# A nanobody against a Prevotellaceae pyrophosphokinase

The starting design was a 126-residue nanobody set against two helical stretches of its target, 2-amino-4-hydroxy-6-hydroxymethyldihydropteridine pyrophosphokinase from Prevotellaceae.

Target sequence: MNMESKVILQKIRIKRMTHRIIIGIGSNFQPTENVRRAGALLTRLFHDCEWSPFVTTEPVGLHSDPFLNGLLRASTTLDEAEVNRLLKDAESRLGRTPTDKRNGKVVIDLDLMAFDGQRRHERNWLFPFQAQLLKALNDKPNNIIDII

Starting nanobody: DVQLVESGGGLVQAGGSLRVSCAASGRTSIISTMGWFRQAPGKEREFVAAIIWRSGSTYYADSVKGRFTISRDSAKNTVYLQMNSLKPEDTAVYYCAAEVGIDGEYSSDSDYYLYWGQGTQVTVSS

Computed backbone of the complex, before any changes:
């Protein structure tokens, strides 16, 4: 194998190792600040970050505050299991607890919504706001998180 | 997950020296940057030093430049903070922290560090 062939094979291997992901971000407790803190971690964890706008949605159920929701599209060399582990670690770092969920309080939700074009959490994709966020992400992504 | 454990804190007289260590375990291959922060009573946590794991590049807060040295032992997944010419105002709990992700970057902002140790107390008596 000559030098030119090794360079071509290395470029193919690097391309195959890069994954495209979509992460759902939500919060109903101090949502502007907690989404900002999540954004700080996420932009360090993943490459080529592209952000949807963030929108306020009404809760499902009578005992929850409104959610601030958005999508992040990004690249990673990590496999799906490792991405999910990092997202759980980030939720924990940001102060998410099981007790809060029982009380309708969500400091932060970080969900892997798609991995290499394969959707996850398919019931969550059925919410109308998800289609709106995905359309906005595809039409006019932001390189910087903007949740004014 | 990644676990960070600090050691080497203690009591030292002003003008003295102390070295603190931070051993990383678990999924350490994802660590891009290791840093030290400190928090004195009644004050906010502040940046002290960082080392980019792959390149070995080091960065320091102005208040410790010339007195403190951060270094690493890649074989042991351990980072060190050598603290010389210690002053009473260096008294704090010293925390080890790790960034994951983009190589070649560091931050002095604690919000960018995913993993944290429990801290080690450094006390400098006058």
């Amino acid at each position: 194998m000559n030098m030119e062939s090794k360079v071509i094979l290395q470029k193919i291997r690097i391309k195959r190792m890069t994954h495209r992901i979509i992460i759902g971000i939500g919060s109903n407790f101090q949502p502007t600040e907690n989404v900002r803190r999540a954004g700080a971690l996420l932009t360090r964890l993943f490459h080529d970050c592209e952000w949807s706008p963030f929108v306020t949605t009404e809760p499902v159920g009578l005992h929850s505050d409104p959610f601030l929701n958005g999508l992040l599209r990004a690249s990673t060399t990590l496999d799906e299991a490792e991405v999910n582990r990092l997202l759980k670690d980030a939720e924990s770092r940001l102060g998410r607890t099981p007790t809060d969920k029982r009380n309708g309080k969500v400091v932060i939700d970080l969900d892997l919504m798609a991995f290499d074009g394969q959707r996850r959490h398919e019931r969550n994709w059925l919410f109308p706001f998800q289609a709106q966020l995905l359309k906005a992400l595809n039409d006019k992504p932001n390189n910087i998180i903007d949740i004014i | 997950d990644v676990q960070l454990v600090e050691s080497g804190g203690g009591l030292v007289q002003a003008g003295g020296s102390l070295r603190v260590s931070c051993a990383a375990s678990g999924r350490t291959s994802i660590i891009s940057t290791m840093g030290w922060f400190r928090q004195a009573p009644g004050k906010e946590r502040e940046f002290v030093a960082a080392i980019i794991w792959r390149s070995g590049s080091t960065y320091y807060a102005d208040s410790v430049k010339g007195r403190f040295t951060i270094s690493r032992d890649s074989a042991k997944n351990t980072v060190y903070l050598q603290m010389n010419s210690l002053k009473p105002e260096d008294t704090a709990v010293y925390y080890c922290a790790a960034e994951v992700g983009i190589d070649g970057e560091y931050s002095s902002d604690s919000d960018y560090y995913l993993y944290w140790g429990q801290g080690t107390q450094v006390t400098v008596s006058s």

Numbering runs sequentially along each chain, without an antibody scheme. The structures and binding effects here were all computed, and only experiments could confirm them.

The nanobody made most of its contacts through CDR3. That loop lay across a hydrophobic patch formed by the target's Ala40, Leu41, Leu45, Leu86 and Ala90, while its acidic side chains paired with the target's Arg36 and Arg44. Its backbone also hydrogen-bonded to the target's Arg44 and Arg93. Each variant was built on the working design, meaning the best one so far, and compared with it.

## CDR1 and the hydrophobic patch

The first variant was p.Arg27Trp + p.Val100Met. The nanobody's Arg27, in CDR1, lay against the target's Arg85 despite their like charges, and Val100, in CDR3, rested on the target's Leu45 and Leu86. The predicted outcome was a steep decline in binding. The variant had no reliable placement on the target, so there were no new contacts to read. Both side chains had grown, and either could have crowded the interface.

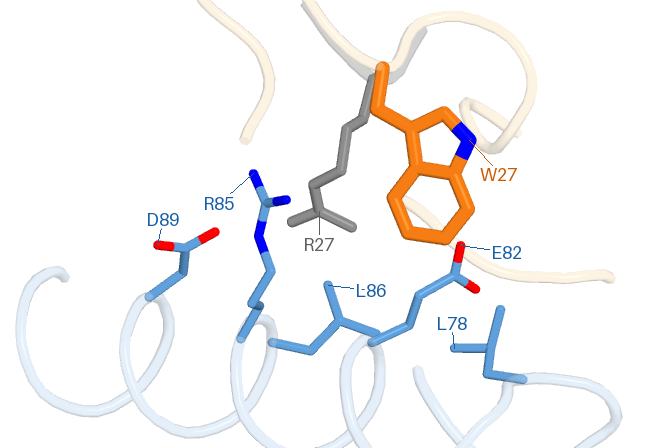
The p.Arg27Trp site, overlaid on the earlier pose near the target's Glu82, Arg85 and Leu86, with the old side chain gray, the new one orange and target residues blue. Dashes in these pictures mark polar contacts in a single prediction; the description keeps to bonds found in a majority of the models.

Next came p.Arg27Glu + p.Leu114Asn. Besides changing the neighbor of Arg85, this replaced a CDR3 leucine nestled against the target's Leu41, Asp89, Ala90 and Arg93. The variant was predicted to lose much of its affinity, and its position on the target was uncertain. Glutamate might seem a natural partner for Arg85, but any benefit could have been swamped by putting a polar amide on the hydrophobic patch.

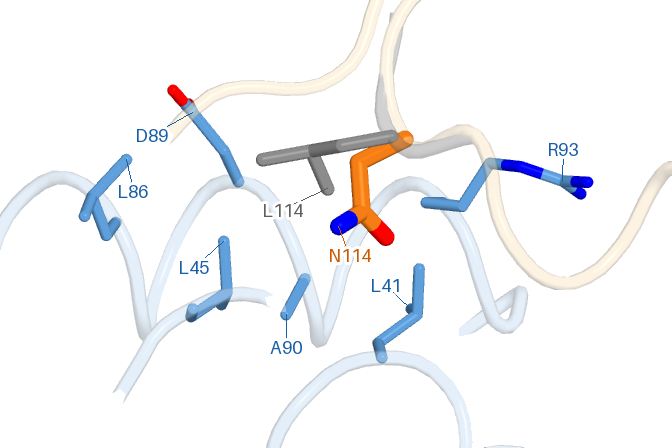
The p.Leu114Asn site, overlaid on the earlier pose beside the target's Leu41, Asp89, Ala90 and Arg93.

## Around the target's Arg44

The mutation p.Tyr112Trp enlarged a CDR3 ring that lay on the target's Ala40 and Arg44. It was judged likely to be very detrimental to binding, and no convincing complex emerged. The larger indole may have fitted poorly where the tyrosine had lain against the helix.

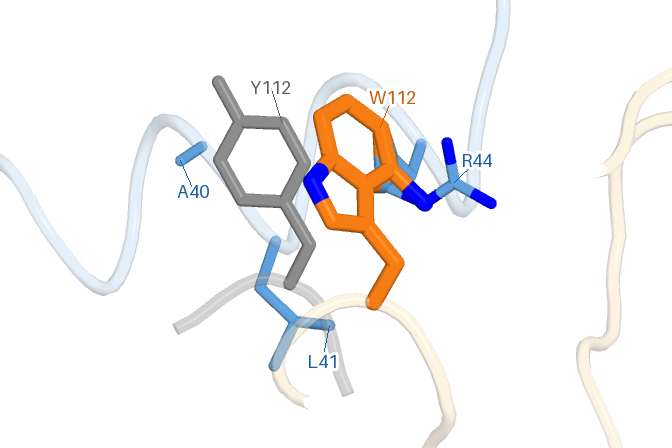
The p.Tyr112Trp site with the target's Ala40, Leu41 and Arg44.

In p.Glu105Trp, the residue replaced was a CDR3 glutamate that formed a salt bridge with the target's Arg44. Modelled binding fell far short of the working design's, with no dependable pose. Tryptophan can stack on an arginine but cannot balance its charge, so losing the ion pair was a plausible cause.

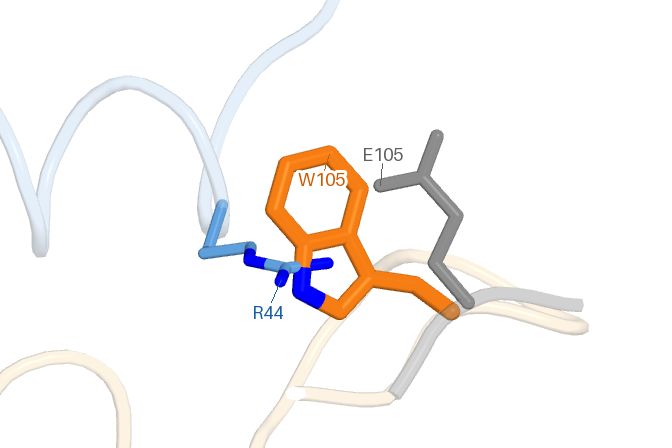
The p.Glu105Trp site, overlaid on the earlier pose next to the target's Arg44.

## The nanobody's 112–115 stretch

The pair p.Tyr106Arg + p.Leu114Val changed a CDR3 tyrosine that only grazed the target's Arg44, along with the leucine on the hydrophobic patch. Introducing both brought a sharp drop in predicted binding and left the docking unresolved. Valine is hydrophobic but may have been too short to reach the patch, while the new arginine could have been repelled by Arg44. The two effects could not be separated.

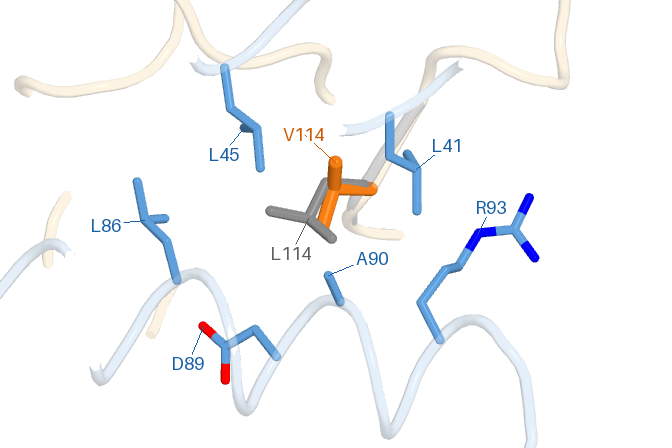
The p.Leu114Val site, overlaid on the earlier pose near the target's Leu41, Leu86 and Ala90.

With p.Leu114Pro, the leucine touching the target's Leu41 and Ala90 was changed alone. Binding was expected to be far weaker than the working design's, and the nanobody found no well-defined position. Proline lacks leucine's reach and restricts the backbone, so it could have both vacated the patch and bent the loop.

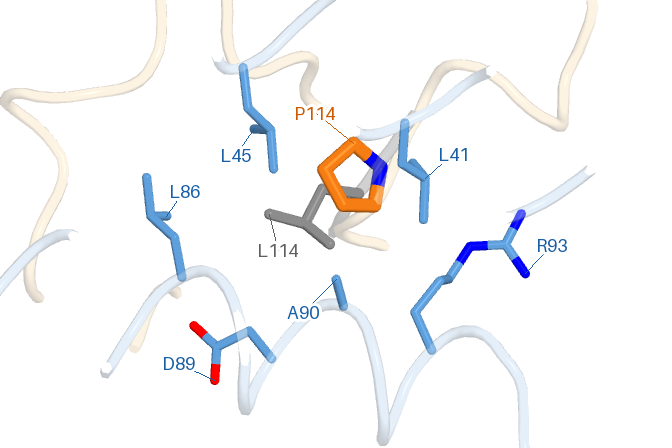
The p.Leu114Pro site, overlaid on the earlier pose by the target's Leu41, Ala90 and Arg93.

The variant p.Glu105Asp + p.Tyr115His shortened the acid paired with the target's Arg44 and replaced a CDR3 tyrosine that both leaned on and hydrogen-bonded to the target's Asp89. The computed outcome was a large decline, again without a trustworthy pose. Each mutation kept some of the original chemistry but shortened the side chain, so either might have fallen short of its partner.

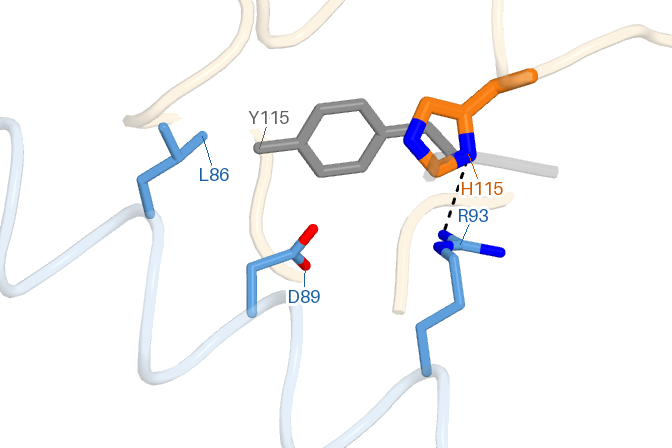
The p.Tyr115His site with the target's Leu86, Asp89 and Arg93.

The mutation p.Tyr112Phe removed just the hydroxyl from the ring lying on the target's Ala40 and Arg44. This variant was predicted to lose a great deal of affinity. Yet phenylalanine packed against the same residues, and the tyrosine had shown no hydrogen bond to the target, so the contacts did not explain the loss.

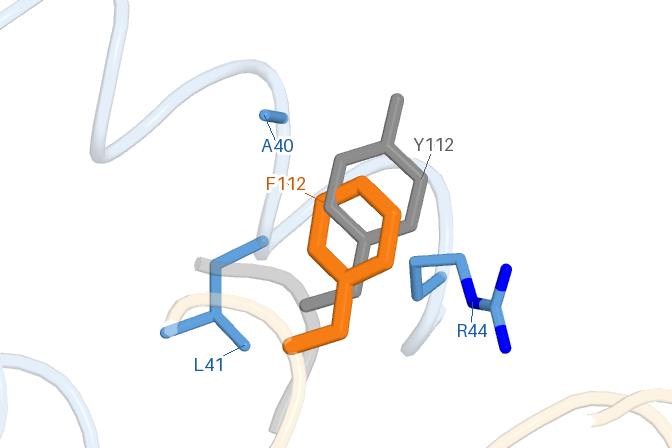
The p.Tyr112Phe site with the target's Ala40, Leu41 and Arg44.

## Along the target's Arg93

In p.Thr33Ser + p.Ser110Glu, the CDR1 threonine had no persistent target contact, and the CDR3 serine hydrogen-bonded through its backbone to the target's Arg93. The pair was judged likely to benefit binding, and it became the working design. Ser33 still made no lasting contact, and Glu110 kept the backbone bond without adding a salt bridge. Extra negative charge may have suited this arginine-rich face, but the contacts offered no explanation, and neither mutation was tested alone.

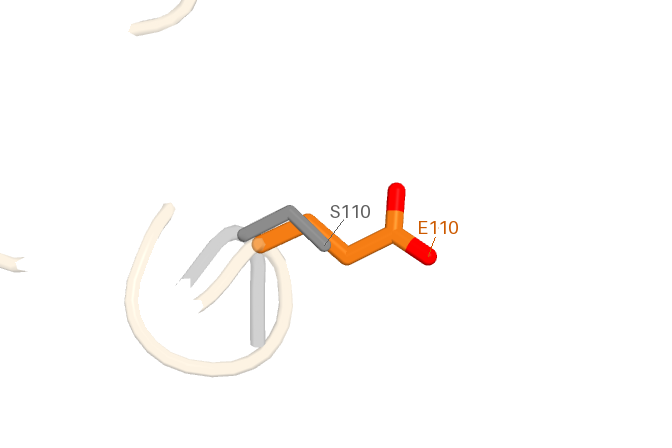
The p.Ser110Glu site, with no target residue near enough to be drawn.

On that background, p.Leu114Gln replaced the leucine lying between the target's Leu41, Asp89, Ala90 and Arg93. Its predicted binding badly underperformed the working design's, and no credible pose was found. Glutamine has ample length, so its polar tip was the more likely problem on a surface suited to hydrocarbon.

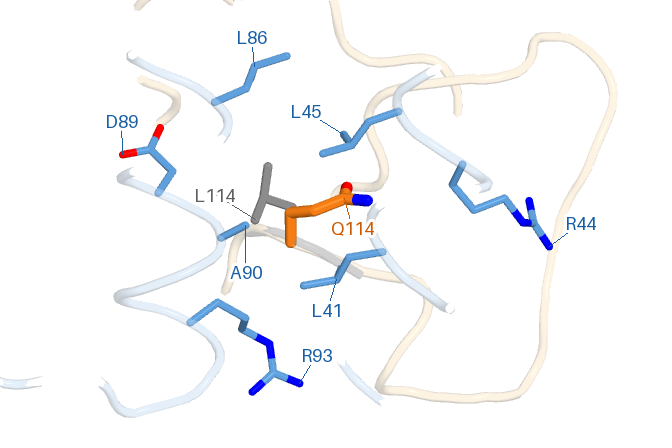
The p.Leu114Gln site, overlaid on the earlier pose near the target's Leu41, Ala90 and Arg93.

## The His47 and Thr77 loops and the neighboring helix

The mutation p.Ile102Glu changed a CDR3 isoleucine that, in the working design, packed against the target's Arg44 and shared a backbone-to-backbone hydrogen bond with it. Introducing it gave an improvement in predicted binding, and it was carried forward alongside Ser33 and Glu110. In place of the Arg44 contacts, Glu102 packed against the target's His47 and Thr77 and hydrogen-bonded to both, including the Thr77 backbone. These loop residues offered polar groups that an isoleucine side chain could not satisfy, which probably accounted for the gain.

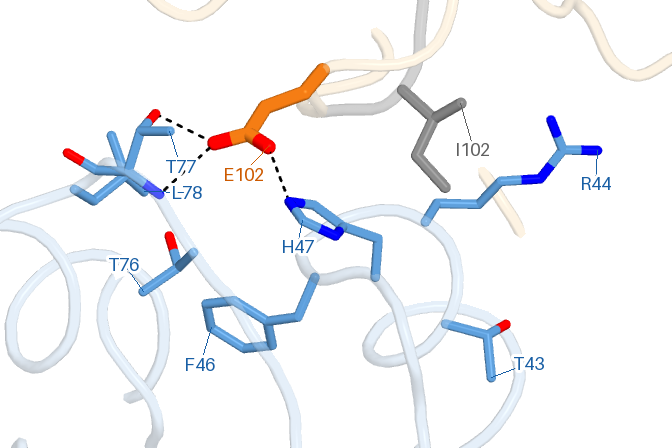
The p.Ile102Glu site with the target's Arg44, His47, Thr76 and Thr77.

Then p.Tyr112Glu put an acid in place of the ring on the target's Ala40 and Arg44. Binding was expected to be much weaker than the working design's. Glu112 still touched both residues and formed a salt bridge with Arg44, but the nanobody's Glu105 lost its own bridge to that arginine and made a backbone hydrogen bond instead. One ion pair had apparently just displaced another, at the cost of the tyrosine. Since phenylalanine and tryptophan had also fared badly, the site seemed to favor tyrosine's particular shape and polarity.

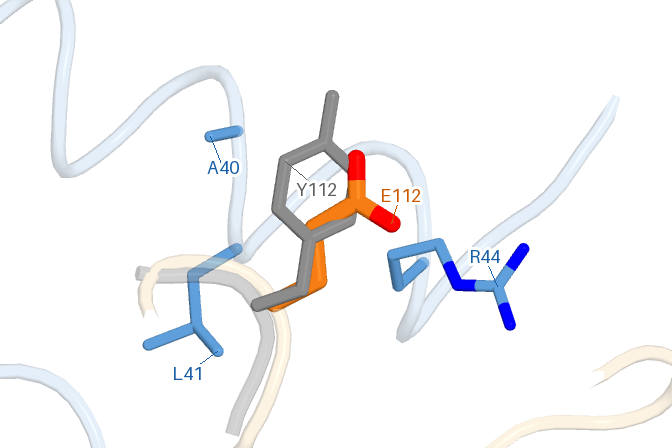
The p.Tyr112Glu site with the target's Ala40, Leu41 and Arg44.

The variant p.Gly104Lys + p.Glu105Arg changed a CDR3 glycine with no steady target contact and the glutamate bridging to the target's Arg44. The predicted outcome was a decline, though milder than the earlier ones. Lys104 found no regular partner, and Arg105 placed a positive charge close to Arg44. Trading attraction for repulsion was a likely reason, although the added lysine or the loss of glycine's flexibility could have contributed.

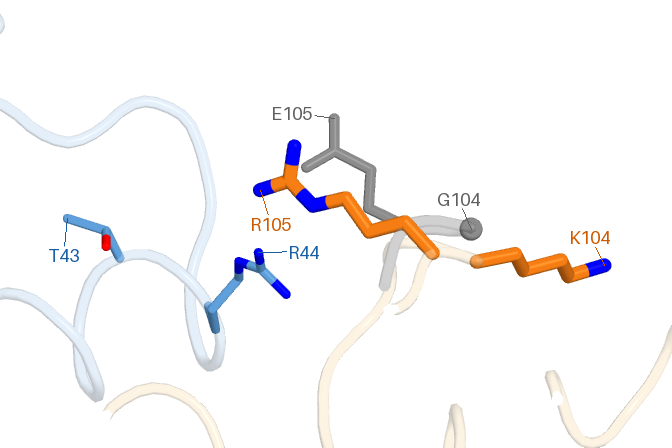
The p.Gly104Lys + p.Glu105Arg sites with the target's Thr43 and Arg44.

## Beside the target's Asp89 and Ala40

This time p.Tyr115His was made alone, replacing the tyrosine that packed on and hydrogen-bonded to the target's Asp89. The variant was predicted to lose substantial affinity and could not be placed with confidence. Histidine can donate a hydrogen bond, but its smaller ring probably could not reproduce tyrosine's reach. This mutation might therefore have been enough to explain the earlier result with p.Glu105Asp, leaving the effect of that aspartate unknown.

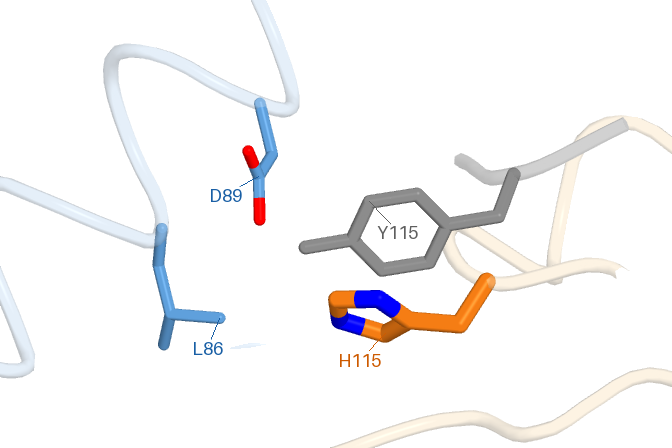
The p.Tyr115His site with the target's Leu86 and Asp89.

The pair p.Gly101Ser + p.Tyr112Trp altered a CDR3 glycine that brushed the target's Arg44 and Leu45, together with the tyrosine on Ala40 and Arg44. It was judged likely to harm binding severely. Ser101 packed on Arg44 and Trp112 kept the tyrosine's partners, but the nanobody's Glu105 traded its Arg44 salt bridge for a backbone hydrogen bond, and Leu114 lost contact with the target's Arg93. Added bulk may have shifted the loop. That would fit the earlier result for tryptophan alone, though the serine's share was unknown.

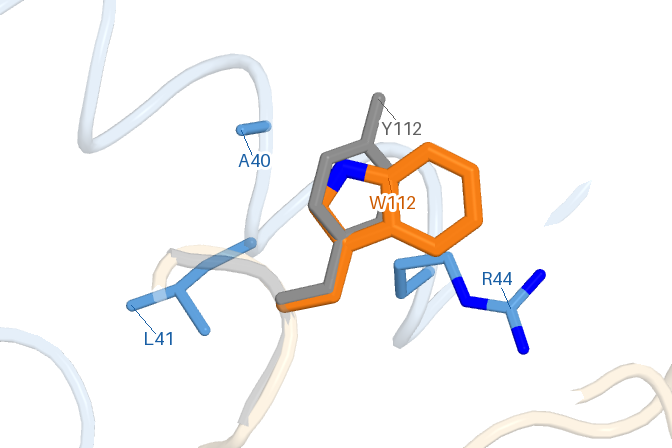
The p.Tyr112Trp site with the target's Ala40, Leu41 and Arg44.

The mutation p.Leu114His put an imidazole where leucine had met the target's Leu41, Asp89, Ala90 and Arg93. Its modelled binding trailed the working design's by a wide margin, with no secure pose. A flat, polar ring was presumably a poor substitute for a branched aliphatic side chain. As with the other replacements here, it lacked leucine's combination of reach and hydrophobicity.

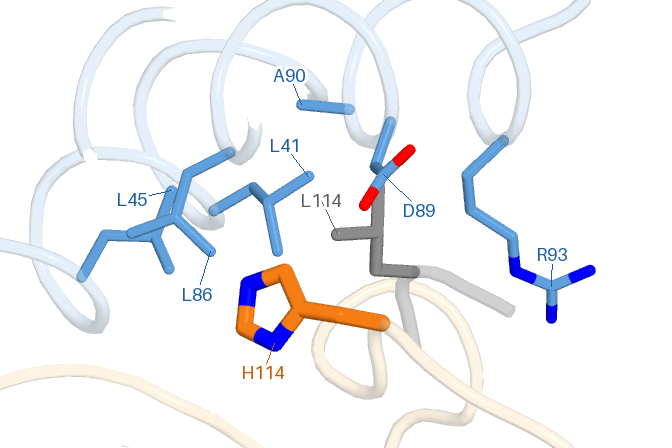
The p.Leu114His site with the target's Leu41, Leu86, Asp89, Ala90 and Arg93.

## The whole interface

The best design overall was p.Thr33Ser + p.Ile102Glu + p.Ser110Glu, predicted to bind far better than the start and with a confidently modelled interface.

Final nanobody: DVQLVESGGGLVQAGGSLRVSCAASGRTSIISSMGWFRQAPGKEREFVAAIIWRSGSTYYADSVKGRFTISRDSAKNTVYLQMNSLKPEDTAVYYCAAEVGEDGEYSSDEDYYLYWGQGTQVTVSS

It kept the original packing on the hydrophobic patch and added the hydrogen bonds from Glu102. At the edge, the nanobody's Asp1 and Arg27 formed salt bridges with the target's Arg85 and Glu82, respectively, although neither had been changed. Some like charges remained close, including the nanobody's Arg45 and the target's Arg93.

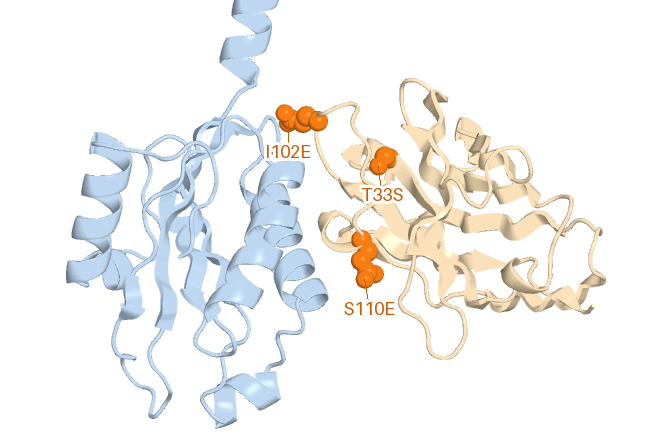
The final complex, with the target pale blue, the nanobody pale orange and the side chains that differ from the start shown as orange spheres.

## What this target wants

The predictions favored a hydrophobic center with precisely fitted tyrosines beside it. On the nanobody, that meant leucine at 114 against the target's Leu41 and Ala90, tyrosine at 112 over Ala40 and Arg44, and tyrosine at 115 reaching Asp89. Val100 covered the target's Leu45 and Leu86, though it was never varied alone.

Around that center, they favored acids: glutamate at 102 for the target's His47 and Thr77, and glutamate at 105 for Arg44. The nanobody's Glu99 and Asp111 also paired with Arg44 and Arg36, respectively, but went untested. Glutamate at 110 was favored only in company with Ser33.

The changes to avoid, on these predictions, were polar or shorter residues at 114, positive charge facing Arg44, and an extra acid that displaced an existing salt bridge. Even conservative aromatic swaps at 112 and 115 were costly. The clearest modelled gain came from giving a side chain at the rim new hydrogen-bonding partners while leaving the center intact.